The binder in this tutorial covers a sheet of strands and the neighbouring helices and loops on the Ribonuclease P protein component from Candidatus Magasanikbacteria. This surface mixes hydrophobic side chains with many lysines and arginines.

Target sequence: MLTDQYRLKKVRDFNMLMERGRWAGGALFTVKWLKLADPGIRLPKAIGAGPELKKFIEQLRFAFVVGLKVSKKAVERNRLKRQMREVVRLMIKDGRVKSGFYVMVVAKGEALGKEYGKIEKEIEGLLKRIGVAS

Starting nanobody (VHH): QVQLVESGGGLVQAGGSLRLSCAASGFTSGNYIMHWYRQAPGKEREWVAAIDSRGGDTHYADSVKGRFTISRDNAKNTVYLQMNSLKPEDTAVYYCNVLQIDYRINADEYWGQGTQVTVSA

In silico complex, binder last:
């Protein structure tokens, strides 16, 4: 299970990602991602300089999205979400993911019913391509 | 409702070029990414290329890299696929696809009707 420190949950943080994030697309998944040290980011007013800024830009947080058009069955969507989270959890555990990012991983319709190994390869490949993982 | 209209398919000889267009409308947010997919008879649908809503970031399948170019005209809300050095293996129905994220973080995927590309030897 991916721990809460690595989960993107706050509305403010989603809004930052939606406003300033970049896309990268692939066959089964698409990612929207934001490097938190990017000088183009409009920081929350409460974040000044020094320790608060350093703490902010060193975060690593993920969200996983499976839309209704992928499957109308909640059990299928939730199973796919669990597989997506497990890939990222293991990559973090293995020290393969860099800090300083918000990342949203979005499933496409083609991802439904794919075996775990294919989901793993596609997500790993996308995260490596955008420089979030090594 | 996102609506996608493809055009530009046709018959071309191997080594030739075609440019596909996808006119898009009905976006409810600026948070979307556009793709081209293709499907040959009897085969699974294959991803070809992607471009973000701002037109800056592009991505390609290995099978088309160096031969195909995806681009976007932001003023016309139109995405293009320039296909050069075409091979008979490129014969397929080409589909435009959009993935959009709404304000409630719902992902919606939309498909065009497709346009046929046929590459003869």
């Amino acid at each position: 299970m991916l721990t809460d420190q690595y989960r993107l949950k706050k509305v403010r943080d989603f809004n930052m990602l939606m406003e300033r994030g970049r896309w990268a697309g692939g066959a089964l998944f698409t990612v929207k991602w934001l490097k938190l040290a990017d000088p183009g980011i409009r920081l929350p007013k409460a974040i000044g300089a020094g320790p608060e800024l350093k703490k902010f830009i060193e975060q690593l947080r993920f969200a996983f999205v499976v839309g209704l058009k992928v499957s109308k069955k909640a059990v299928e969507r939730n199973r796919l979400k669990r597989q997506m989270r497990e890939v990222v959890r293991l990559m973090i555990k293995d020290g393969r993911v860099k800090s300083g990012f918000y990342v949203m991983v979005v499933a496409k319709g083609e991802a439904l019913g794919k075996e775990y190994g294919k989901i793993e390869k596609e997500i790993e490949g996308l995260l490596k391509r955008i420089g979030v993982a090594s | 409702q996102v609506q996608l209209v493809e055009s530009g398919g046709g018959l071309v000889q191997a080594g030739g070029s075609l440019r596909l267009s996808c006119a898009a409308s009905g976006f409810t947010s600026g948070n979307y990414i556009m793709h081209w997919y293709r499907q040959a008879p009897g085969k699974e649908r294959e991803w070809v290329a992607a471009i973000d809503s701002r037109g800056g970031d592009t991505h390609y399948a290995d099978s088309v890299k160096g031969r195909f170019t995806i681009s976007r005209d932001n003023a016309k809300n139109t995405v293009y696929l320039q296909m050069n050095s075409l091979k008979p293996e490129d014969t397929a129905v080409y589909y435009c696809n959009v993935l959009q994220i709404d304000y409630r973080i719902n992902a919606d995927e939309y498909w065009g009707q497709g346009t046929q590309v046929t590459v003869s030897a």

Residues are numbered sequentially along each chain, not by an antibody scheme. Each round changes the best design so far, called the parent. Structures and outcomes alike come from comparing computer predictions of the interface, not from measurement.

## Round 1: Glu109Ala

Problem: Glu109 in the binder's CDR3 forms a salt bridge with target Lys108 and a hydrogen bond to the backbone of target Gly109. What does Glu109Ala do?

Solution: The swap is predicted to impair binding severely. The variant cannot be placed reliably, so its contacts are unknown, but alanine can supply neither interaction, a likely reason. The starting design remains the parent.

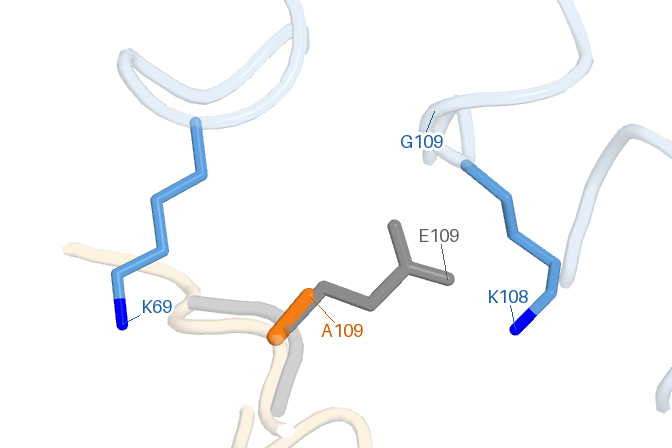
Glu109Ala overlaid on the parent's pose, with the old side chain gray, the new one orange, and target Lys69, Lys108 and Gly109 blue. Throughout, dashed lines are the polar contacts of just the one model drawn; the description keeps to bonds found in a majority of the models.

## Round 2: Leu99Trp

Problem: Leu99 in CDR3 rests against target Thr30 and Val106. How does the larger side chain of Leu99Trp fare?

Solution: Predicted binding is greatly impaired, and the swap is dropped. No dependable pose emerges; perhaps the rigid indole does not fit where leucine does.

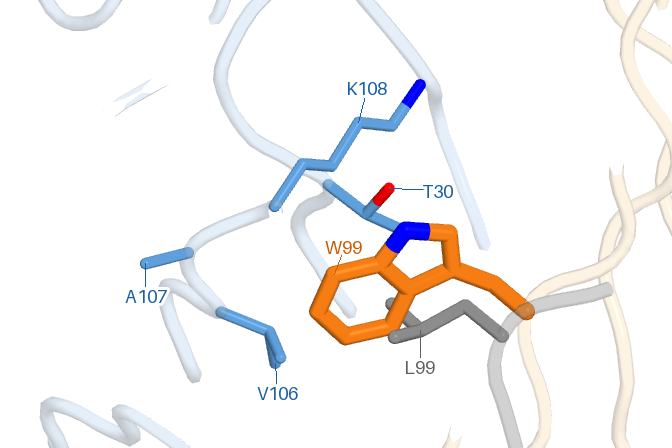
Leu99Trp beside target Thr30, Val106 and Lys108.

## Round 3: Ile33Ala and Ala107Leu

Problem: Ile33 in CDR1 touches target Trp23, while Ala107 in CDR3 grazes target Val65, Gly67, Leu68 and Val106. What follows from combining Ile33Ala with Ala107Leu?

Solution: Together they are predicted to impair binding sharply, so the parent stays. Leucine might crowd the target, but the pose is uncertain and this round cannot separate the swaps.

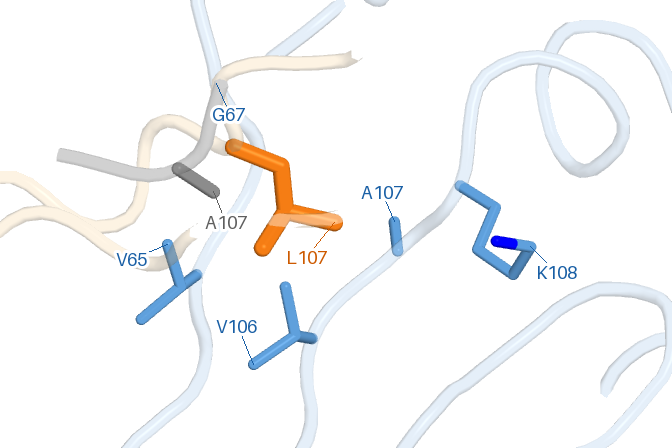
Ala107Leu overlaid on the parent's pose, near target Val65, Gly67 and Val106.

## Round 4: His35Gln and Asp57Trp

Problem: His35 in CDR1 hydrogen-bonds to target Lys108, and Asp57 in CDR2 forms a salt bridge with target Arg22. What happens with His35Gln and Asp57Trp?

Solution: A large impairment of binding is predicted, and both are discarded. The new contacts are unresolved. Losing the charge pair or altering the hydrogen bond could each contribute.

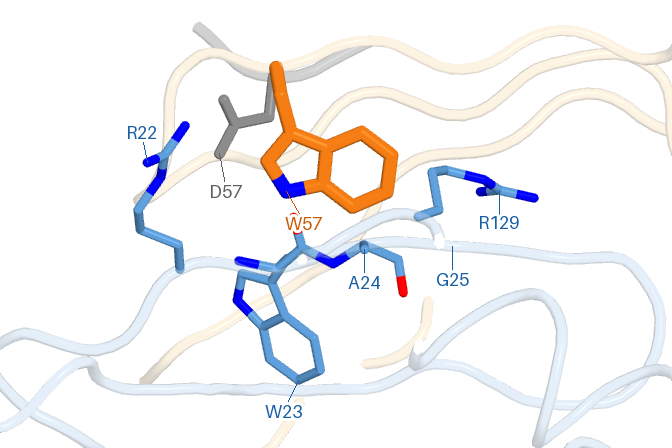
Asp57Trp overlaid on the parent's pose, near target Arg22, Trp23 and Arg129.

## Round 5: Asn31Gly

Problem: Asn31 in CDR1 lies against target Met18 and hydrogen-bonds to target Lys32. How does Asn31Gly affect the design?

Solution: It strongly impairs modelled binding and is not kept. The binder finds no clear placement. Glycine removes the side chain and may also loosen the loop.

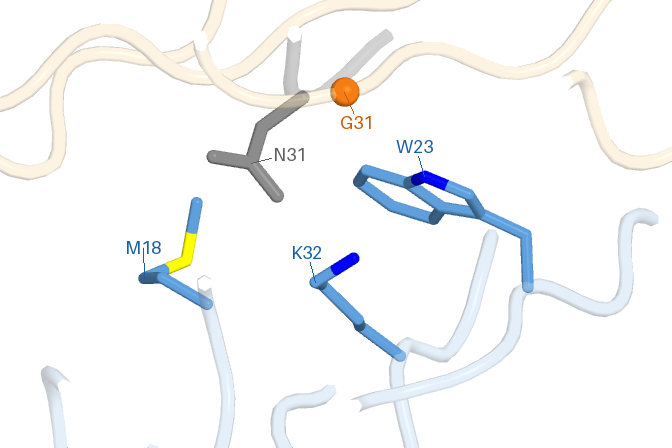
Asn31Gly with target Met18, Trp23 and Lys32.

## Round 6: Asp52Ser and Asp57Lys

Problem: In CDR2, Asp52 contacts target Trp23 and Asp57 pairs with target Arg22. What do Asp52Ser and Asp57Lys bring?

Solution: Binding is predicted to be heavily impaired, and the parent stands. No trustworthy structure results, though trading two acids for a neutral and a positive residue plausibly suits this basic surface poorly.

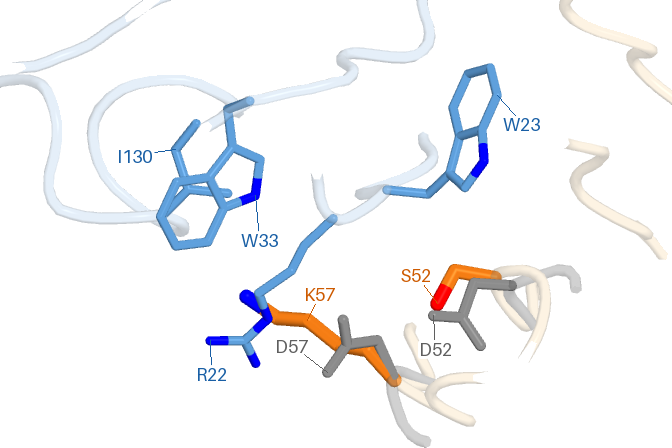
Asp52Ser and Asp57Lys overlaid on the parent's pose, near target Arg22, Trp23 and Trp33.

## Round 7: Asp52Tyr

Problem: Asp52Tyr replaces the CDR2 acid beside target Trp23 with an aromatic residue. What is the effect?

Solution: The swap is predicted to impair binding greatly and is set aside. With the pose in doubt, added bulk and lost charge both remain possible causes.

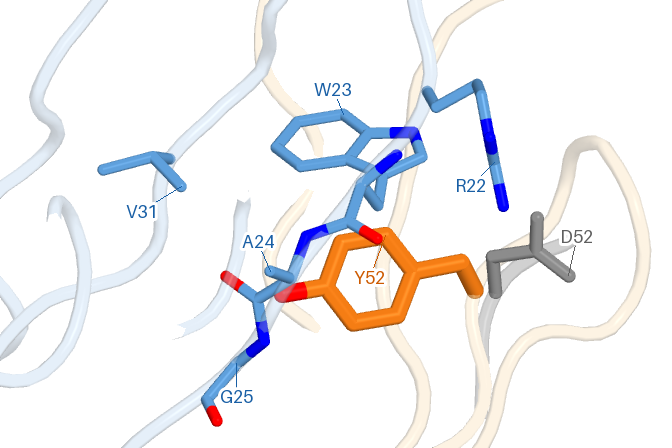
Asp52Tyr overlaid on the parent's pose, near target Arg22, Trp23 and Ala24.

## Round 8: Asn31Phe and Ile101Leu

Problem: Binder Asn31 meets target Met18 and Lys32, while Ile101 in CDR3 nestles against target Met18, Trp23 and Val106. How do Asn31Phe and Ile101Leu fare?

Solution: The pair severely impairs predicted binding, and neither is retained. Contacts cannot be assigned. Phenylalanine, like glycine earlier, lacks asparagine's hydrogen-bonding amide, but leucine's different branching could also matter.

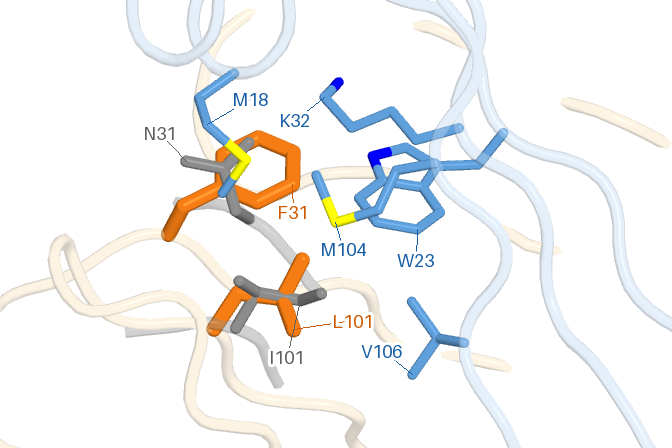
Asn31Phe and Ile101Leu with target Met18, Trp23, Lys32 and Val106.

## Round 9: Tyr32Phe and Glu109His

Problem: Tyr32 in CDR1 hydrogen-bonds through its backbone to target Trp23, and binder Glu109 pairs with target Lys108. What comes of Tyr32Phe with Glu109His?

Solution: Computed binding is sharply impaired, leaving the parent unchanged. The geometry is unsettled. Phenylalanine keeps the backbone groups whereas histidine loses the negative charge, so Glu109His is the likelier cause, though it is not isolated.

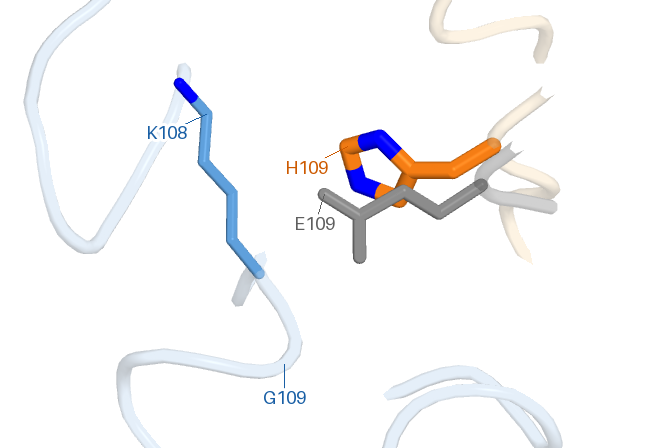
Glu109His with target Lys108 and Gly109.

## Round 10: Arg54Ser

Problem: Arg54 in CDR2 hydrogen-bonds to the backbone of target Gly21. What does Arg54Ser change?

Solution: It is predicted to impair binding, less drastically than the earlier swaps, and is dropped. Serine makes no lasting target contact, probably because it is too short.

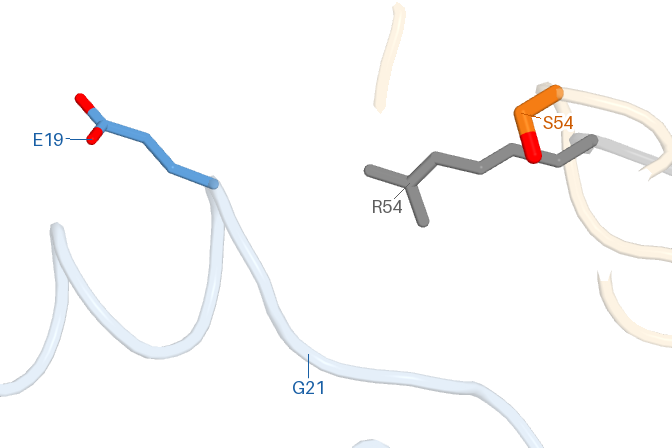
Arg54Ser with target Glu19 and Gly21.

## Round 11: Gly55Arg

Problem: Gly55 in CDR2 has no consistent contact with the target. What happens when Gly55Arg adds a long, positive side chain?

Solution: The swap is predicted to improve binding, and this variant becomes the parent. Arg55 hydrogen-bonds to the backbone of target Arg20 and lies along target Arg22, while binder Asp52 gains a hydrogen bond to the backbone of target Trp23. These gains apparently outweigh the like charge of Arg22 nearby.

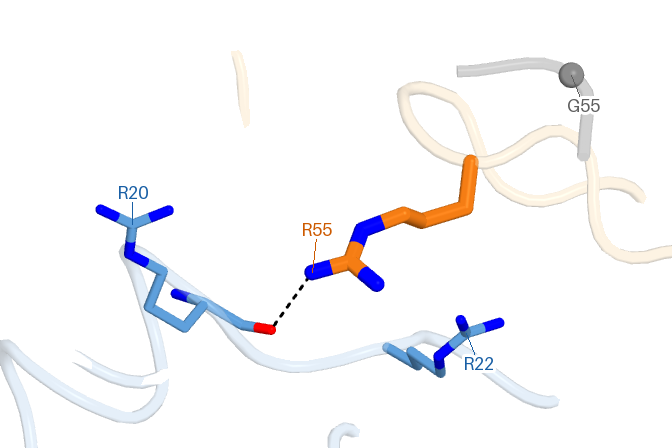
Gly55Arg with target Arg20 and Arg22, the old binder overlaid on the new pose.

## Round 12: Asp57Asn

Problem: Binder Asp57 still forms its salt bridge with target Arg22. How does the similarly sized amide of Asp57Asn perform?

Solution: The prediction is for greatly impaired binding, so the parent keeps aspartate. No reliable pose is found. Since shape hardly changes, the charge probably matters in this parent.

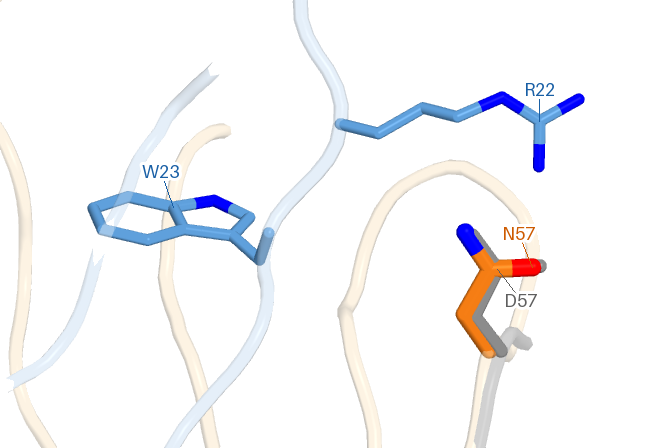
Asp57Asn overlaid on the parent's pose, near target Arg22 and Trp23.

## Round 13: Arg54Tyr and Glu109Asp

Problem: Binder Arg54 now hydrogen-bonds to the backbone of target Met18 and Glu19, and binder Glu109 still holds target Lys108 and Gly109. What do Arg54Tyr and Glu109Asp do?

Solution: They are predicted to impair binding strongly and are left behind. The binder's position is unclear. Tyrosine may miss arginine's hydrogen bonds, aspartate may fall short of its partners, or both.

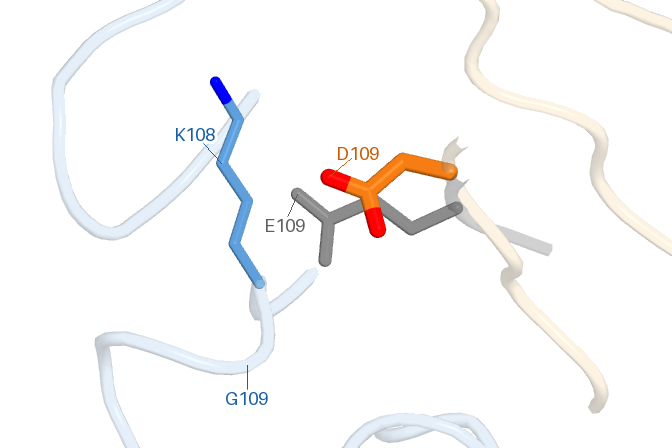
Glu109Asp with target Lys108 and Gly109.

## Round 14: Ile33Ala

Problem: Binder Ile33 now sits against target Trp23, Ala24 and Thr30. What does Ile33Ala do alone?

Solution: Predicted binding improves, and the swap joins Gly55Arg in the parent. The pose shifts: binder Ala33 still touches target Trp23, joined by binder His35 and Ala50, and framework Trp47 reaches target Ala24. Binder His35 loses its hydrogen bond to target Lys108, while framework Tyr37 loses its packing against that lysine and its hydrogen bond to the backbone of target Ala27.

The smaller side chain seems to let its neighbours close around Trp23. This casts suspicion on Ala107Leu in round 3, although that parent lacked Arg55.

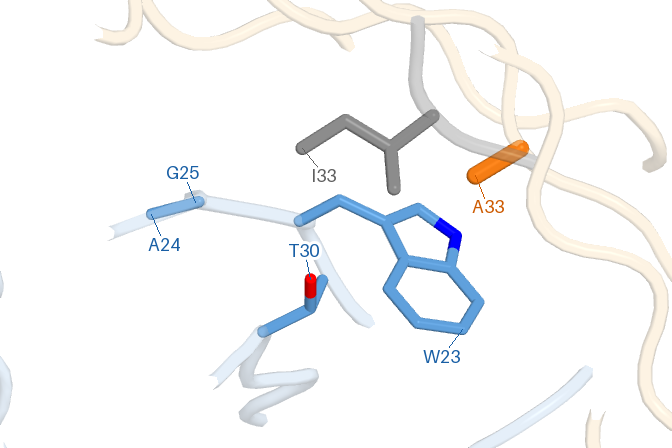
Ile33Ala with target Trp23, Ala24 and Thr30.

## Round 15: Asp57Ile and Asp108Tyr

Problem: Binder Asp57 now only brushes target Arg20, Gly21 and Arg22, and Asp108 in CDR3 contacts target Lys69. What results from Asp57Ile with Asp108Tyr?

Solution: The pair is predicted to improve binding, and both are kept. Ile57 leans on target Arg20 and Arg22, and Tyr108 on target Lys69. Binder Tyr37 regains its packing against target Lys108, binder Ile105 meets target Phe14, and the backbone of binder Glu109 hydrogen-bonds to target Lys69.

Hydrogen bonds from binder Thr58 to target Arg22 and binder Asn106 to target Leu68 disappear, as does Glu109's packing against target Lys108. With its salt bridge already gone, Asp57 may have become replaceable, but neither swap can be credited alone.

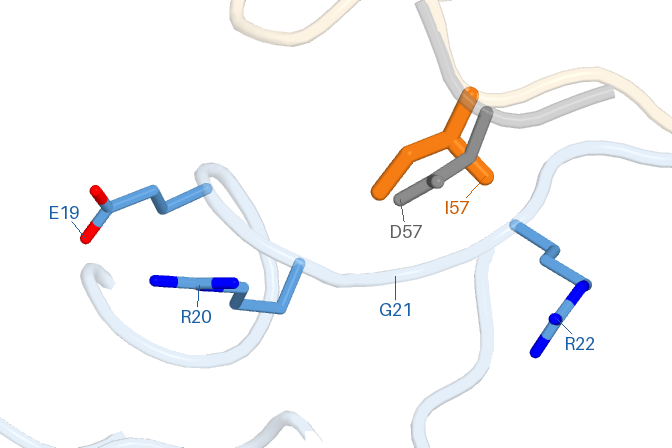
Asp57Ile with target Arg20, Gly21 and Arg22.

## What the target wants

The best design carries Ile33Ala, Gly55Arg, Asp57Ile and Asp108Tyr, which together are predicted to improve binding greatly over the start, with a confidently modelled interface.

Final sequence: QVQLVESGGGLVQAGGSLRLSCAASGFTSGNYAMHWYRQAPGKEREWVAAIDSRRGITHYADSVKGRFTISRDNAKNTVYLQMNSLKPEDTAVYYCNVLQIDYRINAYEYWGQGTQVTVSA

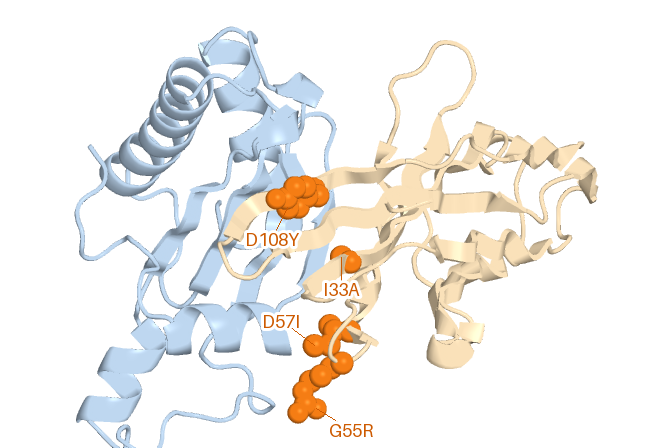
The final complex, with the target pale blue, the binder pale orange and the changed side chains as orange spheres.

The predictions favor enclosing target Trp23 with small binder residues at 33 and 50, alongside His35, Asp52 and Leu99. The aliphatic CDR3 residues Leu99, Ile101 and Ile105 cover target Val106, Met104, Met18 and Phe14, and binder Asn31 also touches Met18.

Around this core, they favor acids that reach lysines: binder Glu109 pairs with target Lys108, supported by framework Tyr37, and binder Asp52 with target Lys32. Long arginines at binder positions 54 and 55 reach target Glu19, with Arg55 forming a salt bridge. Binder Ile57 and Tyr108 are favored as a pair, resting against the target's basic residues.

The predictions argue against bulky aromatics at binder positions 52 and 99, glycine at 31, serine at 54 and losing the acid at 109. At 57, they favor keeping the acid while it bridges to target Arg22, so check a residue's contacts again whenever the pose moves.